Student: The target is a bacterial Ig domain-containing protein from the Parcubacteria group, and the site is a patch of strands and adjoining loops. The binder is a nanobody, with numbering sequential along each chain.

Target: MPFFRAALIALLTLAGSYTLFETHAVLVGPELVIDSPQNGTTTADGFVAVTGHVARVVAFSIDGKTILPDKNGSFSETLVLPRGGSILTLRAADRFGHTVTKSRTIFAR

Starting nanobody: QVQLQESGGGLVQPGGSLRLSCTASESILGNVIFGWYRQISGKERELVARISGSSGSTDYSDSVKGRFTITRDNTKNTVYLQMNSLKRGDTAVYYCNAWIFTRDDIKLIWGQGTQVTVSS

In silico complex, binder last:
């Protein structure tokens, strides 16, 4: 009797944990973190390094250019910007089709 | 609506080669990631190879590195998977997909799949 109840509790706990894990992934969505540049950054030579990381992302673009992040989800891209103000838009999608968009305003002298 | 059609699958002996093709129904310029995936019977669909439509950068699963090559021909709206040194463990349905970044949306499109069987 005790072994049967313990086995049942363990099975239900594993099933419940799996369900909560999958539901969490759907609810949290993709993660996109931009380490550089910061909003309002000025670049002297028109070059800007766009760095950061993603999590739970299967599709990713920087300023319209499609990017394959490394195995740890890290990205590092150098862009050449025209003189004046630019808005860089980063977009990512997770395996469920959820998306995240972040922008950075950059000024090139 | 963009559609993807795979072709080139078939029966091949171990050590042989096949070239899979994935043709898009209309031109997809610049803002796409193409991928090849496979589903081995009884398993989940797994990544084989990806290519950025912007830079041409590629990514491969460890199980196919050095044997498979993904390439793109923009003039024919076609992505290829060259499979060399095929093994029995490569037997699967191979699927092409595309992540398309439009102005307002990010879309995922799958092909119907093509069977590759490696058997003597």
């Amino acid at each position: 009797m005790p072994f049967f109840r313990a086995a049942l509790i363990a099975l239900l706990t594993l099933a419940g944990s799996y369900t909560l894990f999958e539901t969490h992934a759907v609810l949290v969505g993709p993660e996109l973190v931009i380490d550089s540049p910061q909003n309002g950054t000025t670049t002297a030579d028109g070059f800007v390094a766009v760095t950061g990381h993603v999590a739970r992302v299967v599709a990713f673009s920087i300023d319209g250019k499609t990017i394959l992040p490394d195995k740890n989800g890290s990205f590092s891209e150098t862009l050449v910007l025209p003189r004046g103000g630019s808005i860089l838009t980063l977009r990512a999608a997770d395996r469920f089709g959820h998306t995240v968009t972040k922008s950075r305003t950059i000024f090139a002298r | 609506q963009v559609q993807l059609q795979e072709s080139g699958g078939g029966l091949v002996q171990p050590g042989g080669s096949l070239r899979l093709s994935c043709t898009a129904s209309e031109s997809i310029l610049g803002n796409v990631i193409f991928g090849w995936y496979r589903q081995i019977s009884g398993k989940e669909r797994e990544l084989v190879a990806r290519i950025s439509g912007s830079s041409g950068s590629t990514d491969y699963s460890d199980s196919v590195k050095g044997r498979f090559t993904i390439t793109r021909d923009n003039t024919k709206n076609t992505v290829y998977l060259q499979m060399n040194s095929l093994k029995r463990g490569d037997t699967a349905v191979y699927y092409c997909n595309a992540w398309i970044f439009t102005r307002d949306d990010i879309k995922l499109i799958w092909g119907q799949g093509t069977q590759v069987t490696v058997s003597s």

How do they meet?

Tutor: All structures and binding effects here are computed, not measured. The binder's CDR1 and CDR2 gather around target Thr66 and Leu68, while CDR3 covers strand residues including Val58, Ala59, Arg91 and Ala93. Each variant is compared with the parent, the best design so far.

Student: What is your verdict on Ser55Ala/Asp104Lys: a help, a hindrance, or neither?

Tutor: A predicted hindrance. Binder Ser55 only grazes target Thr66, as Asp104 does target Arg91. Lysine might repel that arginine, but the variant has no reliable pose, and neither edit can be singled out.

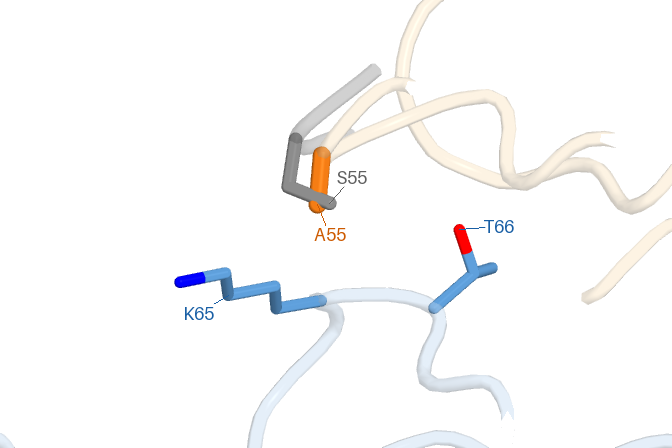
Ser55Ala near target Lys65 and Thr66, with the old side chain gray, the new one orange and target residues blue. Throughout, dashed lines are the polar contacts of just the one model drawn; the text follows the consensus of the predictions, so the two can differ.

Student: Is Asn31Asp/Ser54Asp tolerated without loss of affinity?

Tutor: No, predicted affinity falls. Binder Asn31 brushes the target's Gly64 to Thr66 loop, while Ser54 rests against Lys65 and hydrogen-bonds with Thr66 in that loop. Aspartate may fit this network poorly, though no dependable pose emerges to show it.

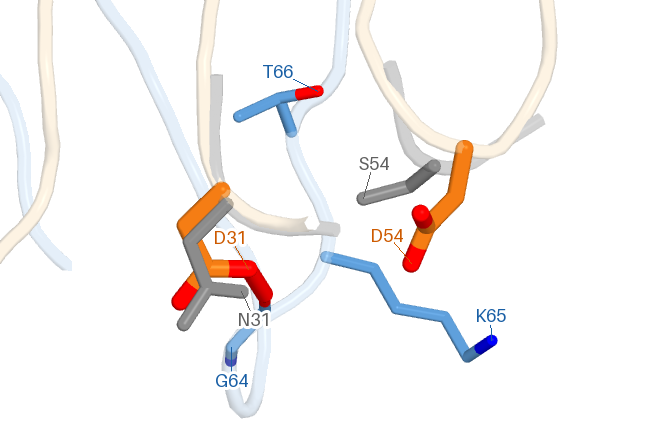
Ser54Asp and Asn31Asp beside target Gly64, Lys65 and Thr66.

Student: How would Ile33Pro/Asp59Phe change engagement with the target?

Tutor: It greatly weakens modelled engagement. Binder Ile33 lies against target Thr66 and Leu68, whereas binder Asp59 hardly reaches Leu68. The variant cannot be placed with confidence; proline may distort CDR1, or the bulky phenylalanine may interfere.

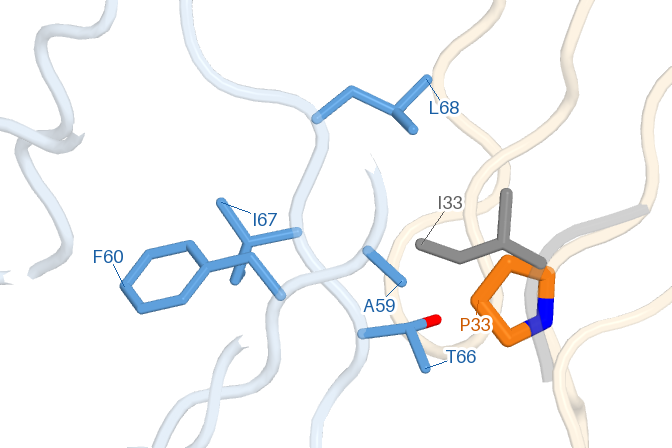
Ile33Pro, laid onto the parent's pose, near target Ala59, Thr66 and Leu68.

Student: Does Ile33Ala alone help or hinder?

Tutor: It hinders predicted binding severely. Alanine lacks the branched hydrocarbon that meets target Thr66 and Leu68, and no convincing pose remains. This suggests that binder position 33 needs nonpolar bulk.

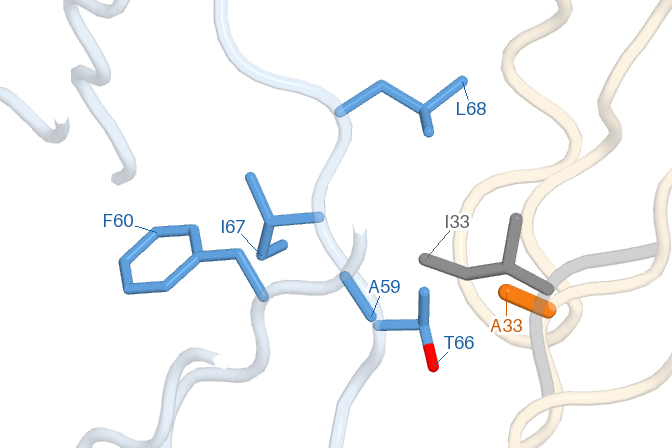
Ile33Ala near target Ala59, Thr66 and Leu68.

Student: Is Ile51Met/Leu108Met tolerated?

Tutor: Yes, and predicted affinity even improves, so this becomes the parent. Neither original residue holds a steady target contact. Binder Met51 now skims target Leu68, Met108 still has no consistent partner, and binder Ser54 gains packing against target Thr66. These small changes do not clearly explain the gain or assign it to either methionine.

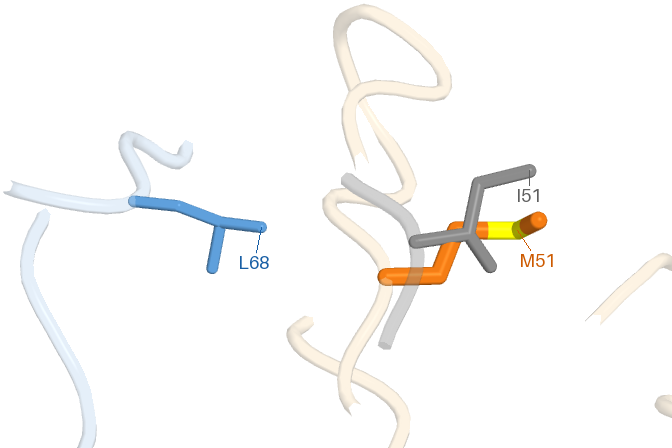
Ile51Met beside target Leu68.

Student: What would Ser52Val/Phe101Glu do to engagement?

Tutor: It weakens computed engagement sharply. Valine lacks the hydroxyl with which binder Ser52 bonds to target Thr66. Glutamate puts a charge where binder Phe101 spreads across target Ala59, Phe60, Ser61, Thr66 and Arg91. Either change could explain why no trustworthy pose appears.

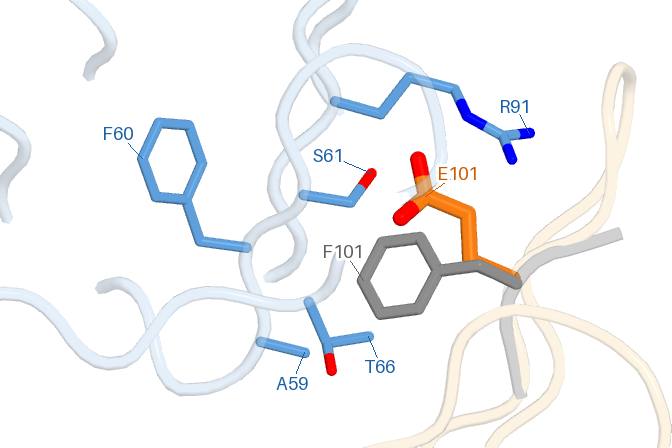
Phe101Glu, laid onto the parent's pose, with target Ala59, Phe60, Ser61, Thr66 and Arg91.

Student: Your verdict on Ile106Val?

Tutor: A hindrance, by the prediction. Binder Ile106 in CDR3 contacts target Arg91, Ala93 and Thr99. Valine, a carbon shorter, keeps Arg91 and Thr99 but misses Ala93, which may matter in this parent.

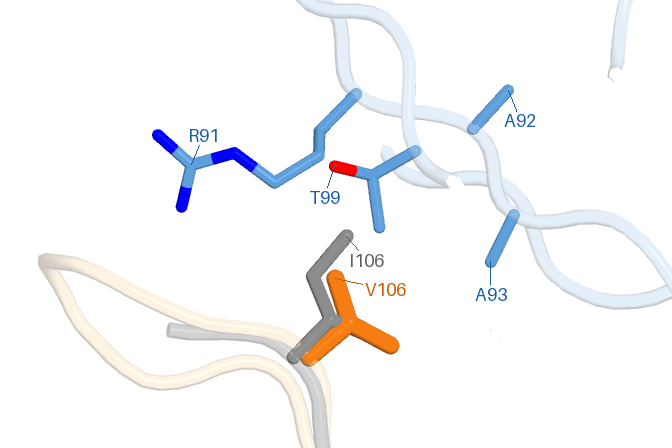
Ile106Val with target Arg91, Ala93 and Thr99.

Student: Does affinity survive Ile33Asn/Gly53Thr?

Tutor: No, a large loss is predicted. In the parent, Ile33 nestles against target Ala59, Thr66 and Leu68, and the binder's Gly53 backbone bonds to Thr66. Asparagine makes a packing residue polar, and threonine may strain the CDR2 turn. With the variant's placement uncertain, both explanations remain inferences.

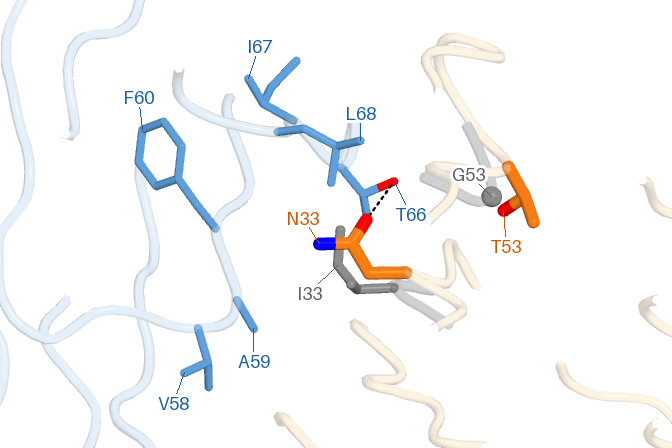
Ile33Asn and Gly53Thr near target Ala59, Thr66 and Leu68.

Student: How would Arg50Asn/Thr102Val change engagement?

Tutor: It is expected to weaken it greatly. Binder Arg50 hydrogen-bonds to the backbone of target Val58 and leans on Leu68; asparagine keeps only the Leu68 contact. Binder Val102 retains threonine's backbone bond to target Arg91. That points toward lost reach at position 50, although the pair does not isolate it.

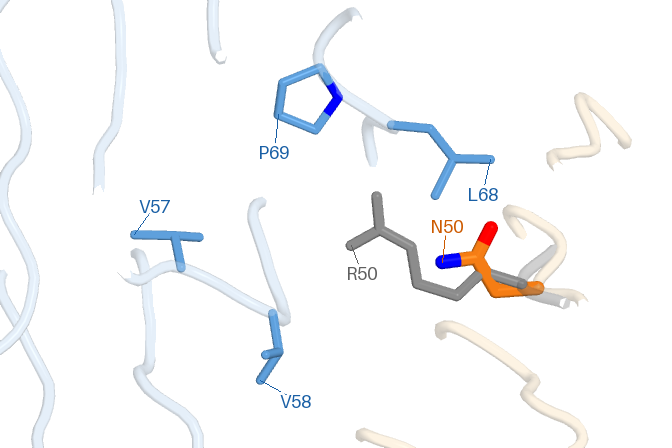
Arg50Asn with target Val57, Val58, Leu68 and Pro69.

Student: Is Ile33Val a help, a hindrance, or neither?

Tutor: Neither, really, in the prediction, so the parent stays. Valine holds target Ala59 and Thr66 but lets go of Leu68. Elsewhere, binder Ser52 gains packing with target Thr66, and binder Ile106 loses target Ala93. A smaller branched hydrocarbon apparently suffices.

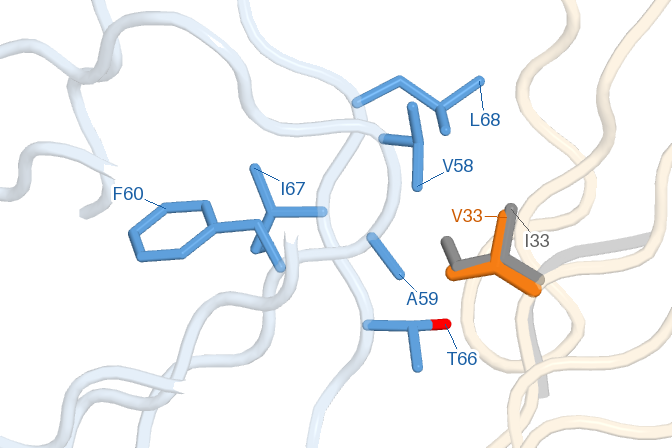
Ile33Val near target Ala59, Thr66 and Leu68.

Student: Is Arg50Pro tolerated without loss of affinity?

Tutor: No, predicted affinity drops steeply. Proline cannot reproduce arginine's long reach to the backbone of target Val58, and it may disturb the start of CDR2. The variant finds no reliable position on the target.

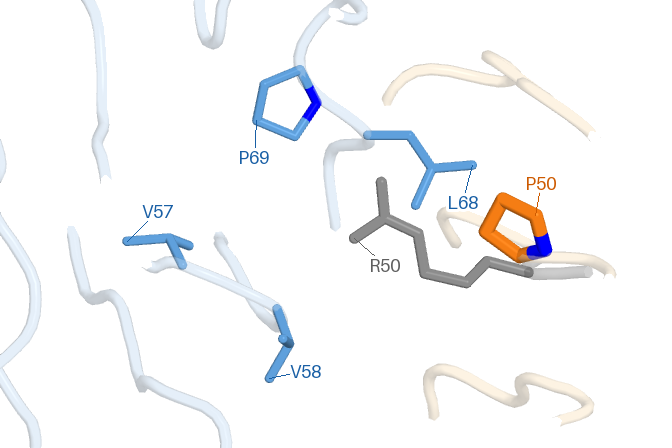
Arg50Pro, laid onto the parent's pose, near target Val58 and Leu68.

Student: How does Trp99Phe affect engagement?

Tutor: It strengthens modelled engagement and is carried forward. The smaller CDR3 ring keeps target Val58, Ala59 and Ala93 while giving up Gly97. Binder Met108 now settles against target Phe96 and Gly97, perhaps because there is more room. Binder Ser52 also gains packing with target Thr66, though binder Ile33 loses target Leu68.

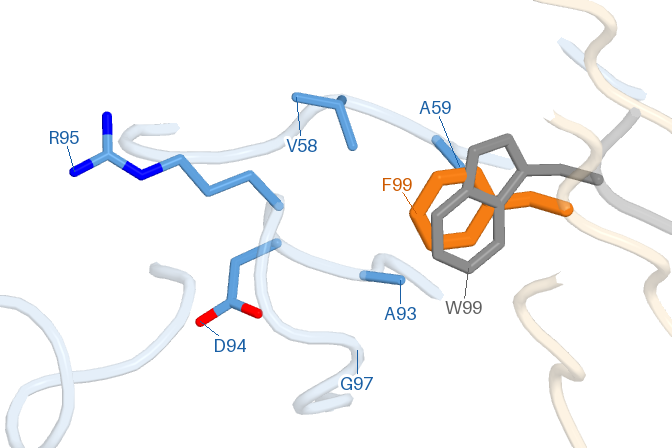
Trp99Phe with target Val58, Ala59, Ala93 and Gly97.

Student: Would Arg50His/Arg103His help or hinder?

Tutor: It is predicted to hinder. Binder His50 keeps the bond to the target's Val58 backbone and the Leu68 contact, and adds packing against Val58. Binder position 103 goes from grazing target Arg91 to bonding with it through its own backbone. The contacts do not explain this loss.

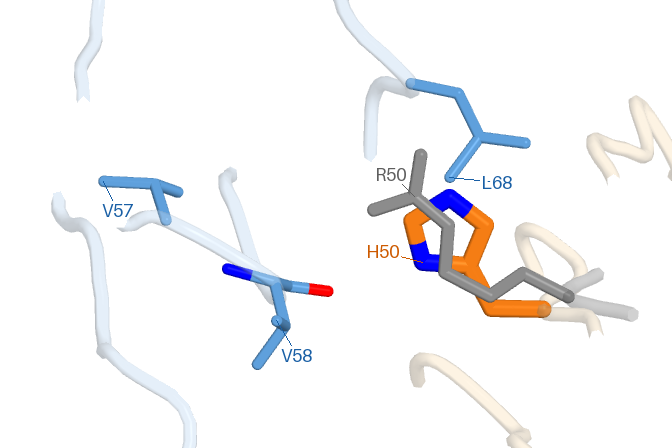
Arg50His beside target Val57, Val58 and Leu68.

Student: Can the binder tolerate Ser52Asn/Phe99Pro?

Tutor: No, computed affinity is much lower. Binder Asn52 keeps only the bond to the backbone of target Thr66, and binder Pro99 keeps target Val58 and Ala59 but loses Ala93. Although binder Asn31 gains bonds to Thr66, binder Val32 and Arg50 lose their hydrogen bonds to the target, and Ile33 leaves target Ala59. The disturbance seems to spread across the interface.

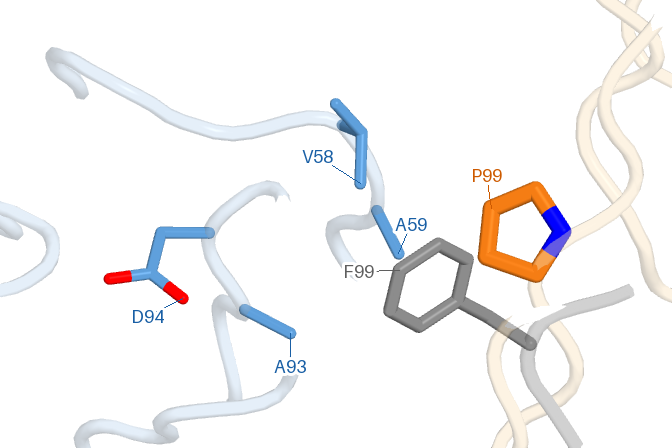
Phe99Pro with target Val58, Ala59 and Ala93.

Student: How would Ile33Val/Ser55Thr change engagement?

Tutor: It strengthens predicted engagement, and both edits join the parent. Binder Val33 meets target Ala59 and Thr66, just as isoleucine does here. Binder Thr55 lightly touches target Lys65, Thr66 and Ile67, where serine has no stable contact, and binder Ser52 gains target Leu68. Valine's earlier neutrality makes threonine a plausible contributor, but that comparison involves a different parent.

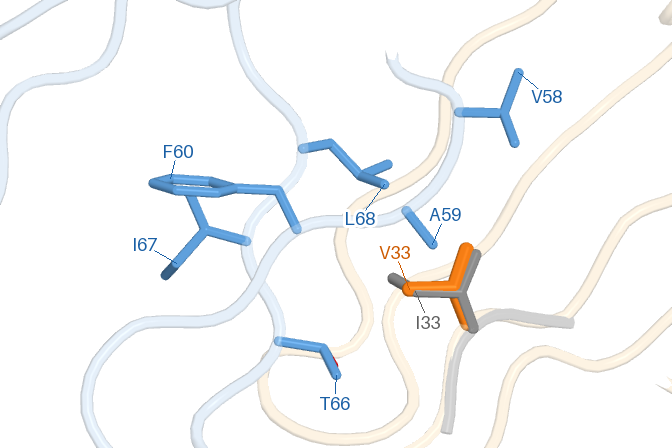
Ile33Val with target Ala59, Thr66 and Leu68.

Student: What is the verdict on Phe101Gln/Thr102Tyr?

Tutor: A major predicted hindrance. Glutamine removes the binder's ring from the target surface around Ala59, Ser61 and Arg91. Tyrosine adds bulk where the binder's Thr102 backbone bonds to Arg91. No credible pose results, and lost aromatic packing is a plausible cause, though again not isolated.

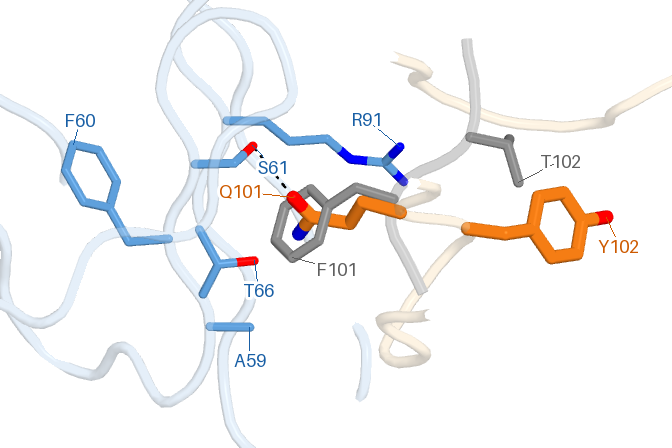
Phe101Gln and Thr102Tyr with target Ala59, Phe60, Ser61, Thr66 and Arg91.

Student: Is Met51Ile/Phe99Trp tolerated?

Tutor: No, restoring these starting residues costs a great deal of predicted affinity. Either residue at binder position 51 only skims target Leu68, and tryptophan adds target Gly97 to phenylalanine's contacts. However, binder Ser52 loses packing with target Thr66 and Leu68, and binder Asp105 loses a backbone bond to target Arg91. The larger ring may shift how the binder sits, though Ile51 could contribute.

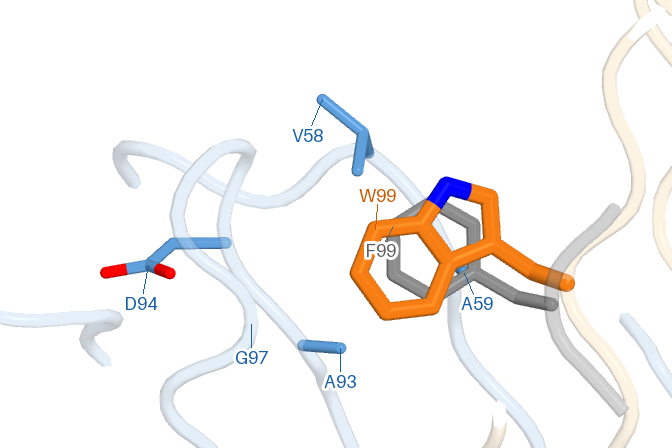
Phe99Trp with target Val58, Ala59, Ala93 and Gly97.

Student: How would Ile106Val change engagement in the current parent?

Tutor: It leaves modelled engagement about the same, so isoleucine stays. Valine again keeps target Arg91 and Thr99 and loses Ala93, while a backbone bond to Arg91 passes from binder Asp105 to Arg103. The cost of this shortening seems to depend on the surrounding design.

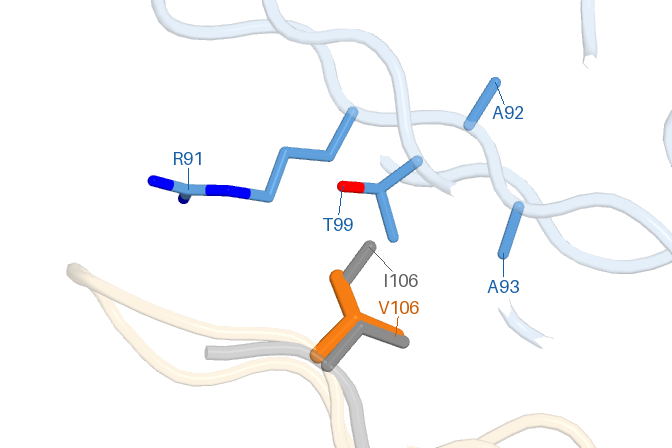
Ile106Val near target Arg91, Ala93 and Thr99.

Student: Which design comes out best overall?

Tutor: The one carrying Ile33Val/Ile51Met/Ser55Thr/Trp99Phe/Leu108Met. It is predicted to bind far better than the start, with a confidently modelled interface.

Its sequence: QVQLQESGGGLVQPGGSLRLSCTASESILGNVVFGWYRQISGKERELVARMSGSTGSTDYSDSVKGRFTITRDNTKNTVYLQMNSLKRGDTAVYYCNAFIFTRDDIKMIWGQGTQVTVSS

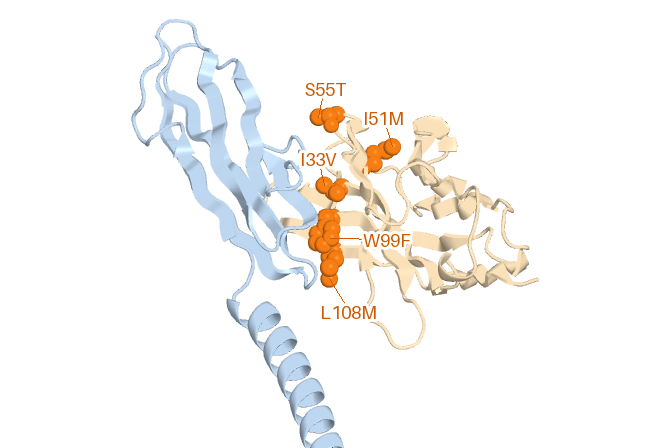
The whole final complex, with the target pale blue, the binder pale orange and side chains that differ from the start as orange spheres.

Student: So what does this target want from a binder?

Tutor: Around target Thr66, the predictions favor small hydrogen-bonding side chains, binder Ser52 and Ser54, supported by the Val32 backbone. Beside them, binder position 33 suits a branched hydrocarbon, valine or isoleucine. Binder Arg50 fares best among the residues tried there, reaching the target's Val58 backbone while lying against Leu68.

Over the strands, they favor nonpolar CDR3 side chains: binder Phe99 on target Val58, Ala59 and Ala93, Phe101 between target Ala59 and Arg91, and Ile106 against target Ala93 and Thr99. Binder Met108 extends this patch to target Phe96 and Gly97, while CDR3 backbone bonds hold target Arg91. Binder Met51, Thr55 and Met108 all arrive in favorable pairs, so their separate value is unknown.

The predictions argue most directly against alanine at binder position 33 and proline at 50, and they prefer phenylalanine to tryptophan at 99. Valine at 106 is neutral at best. With less certainty, because those edits come paired, they also discourage polar replacements at 33 or 101, larger residues at 52 or 54, and proline at 33 or 99.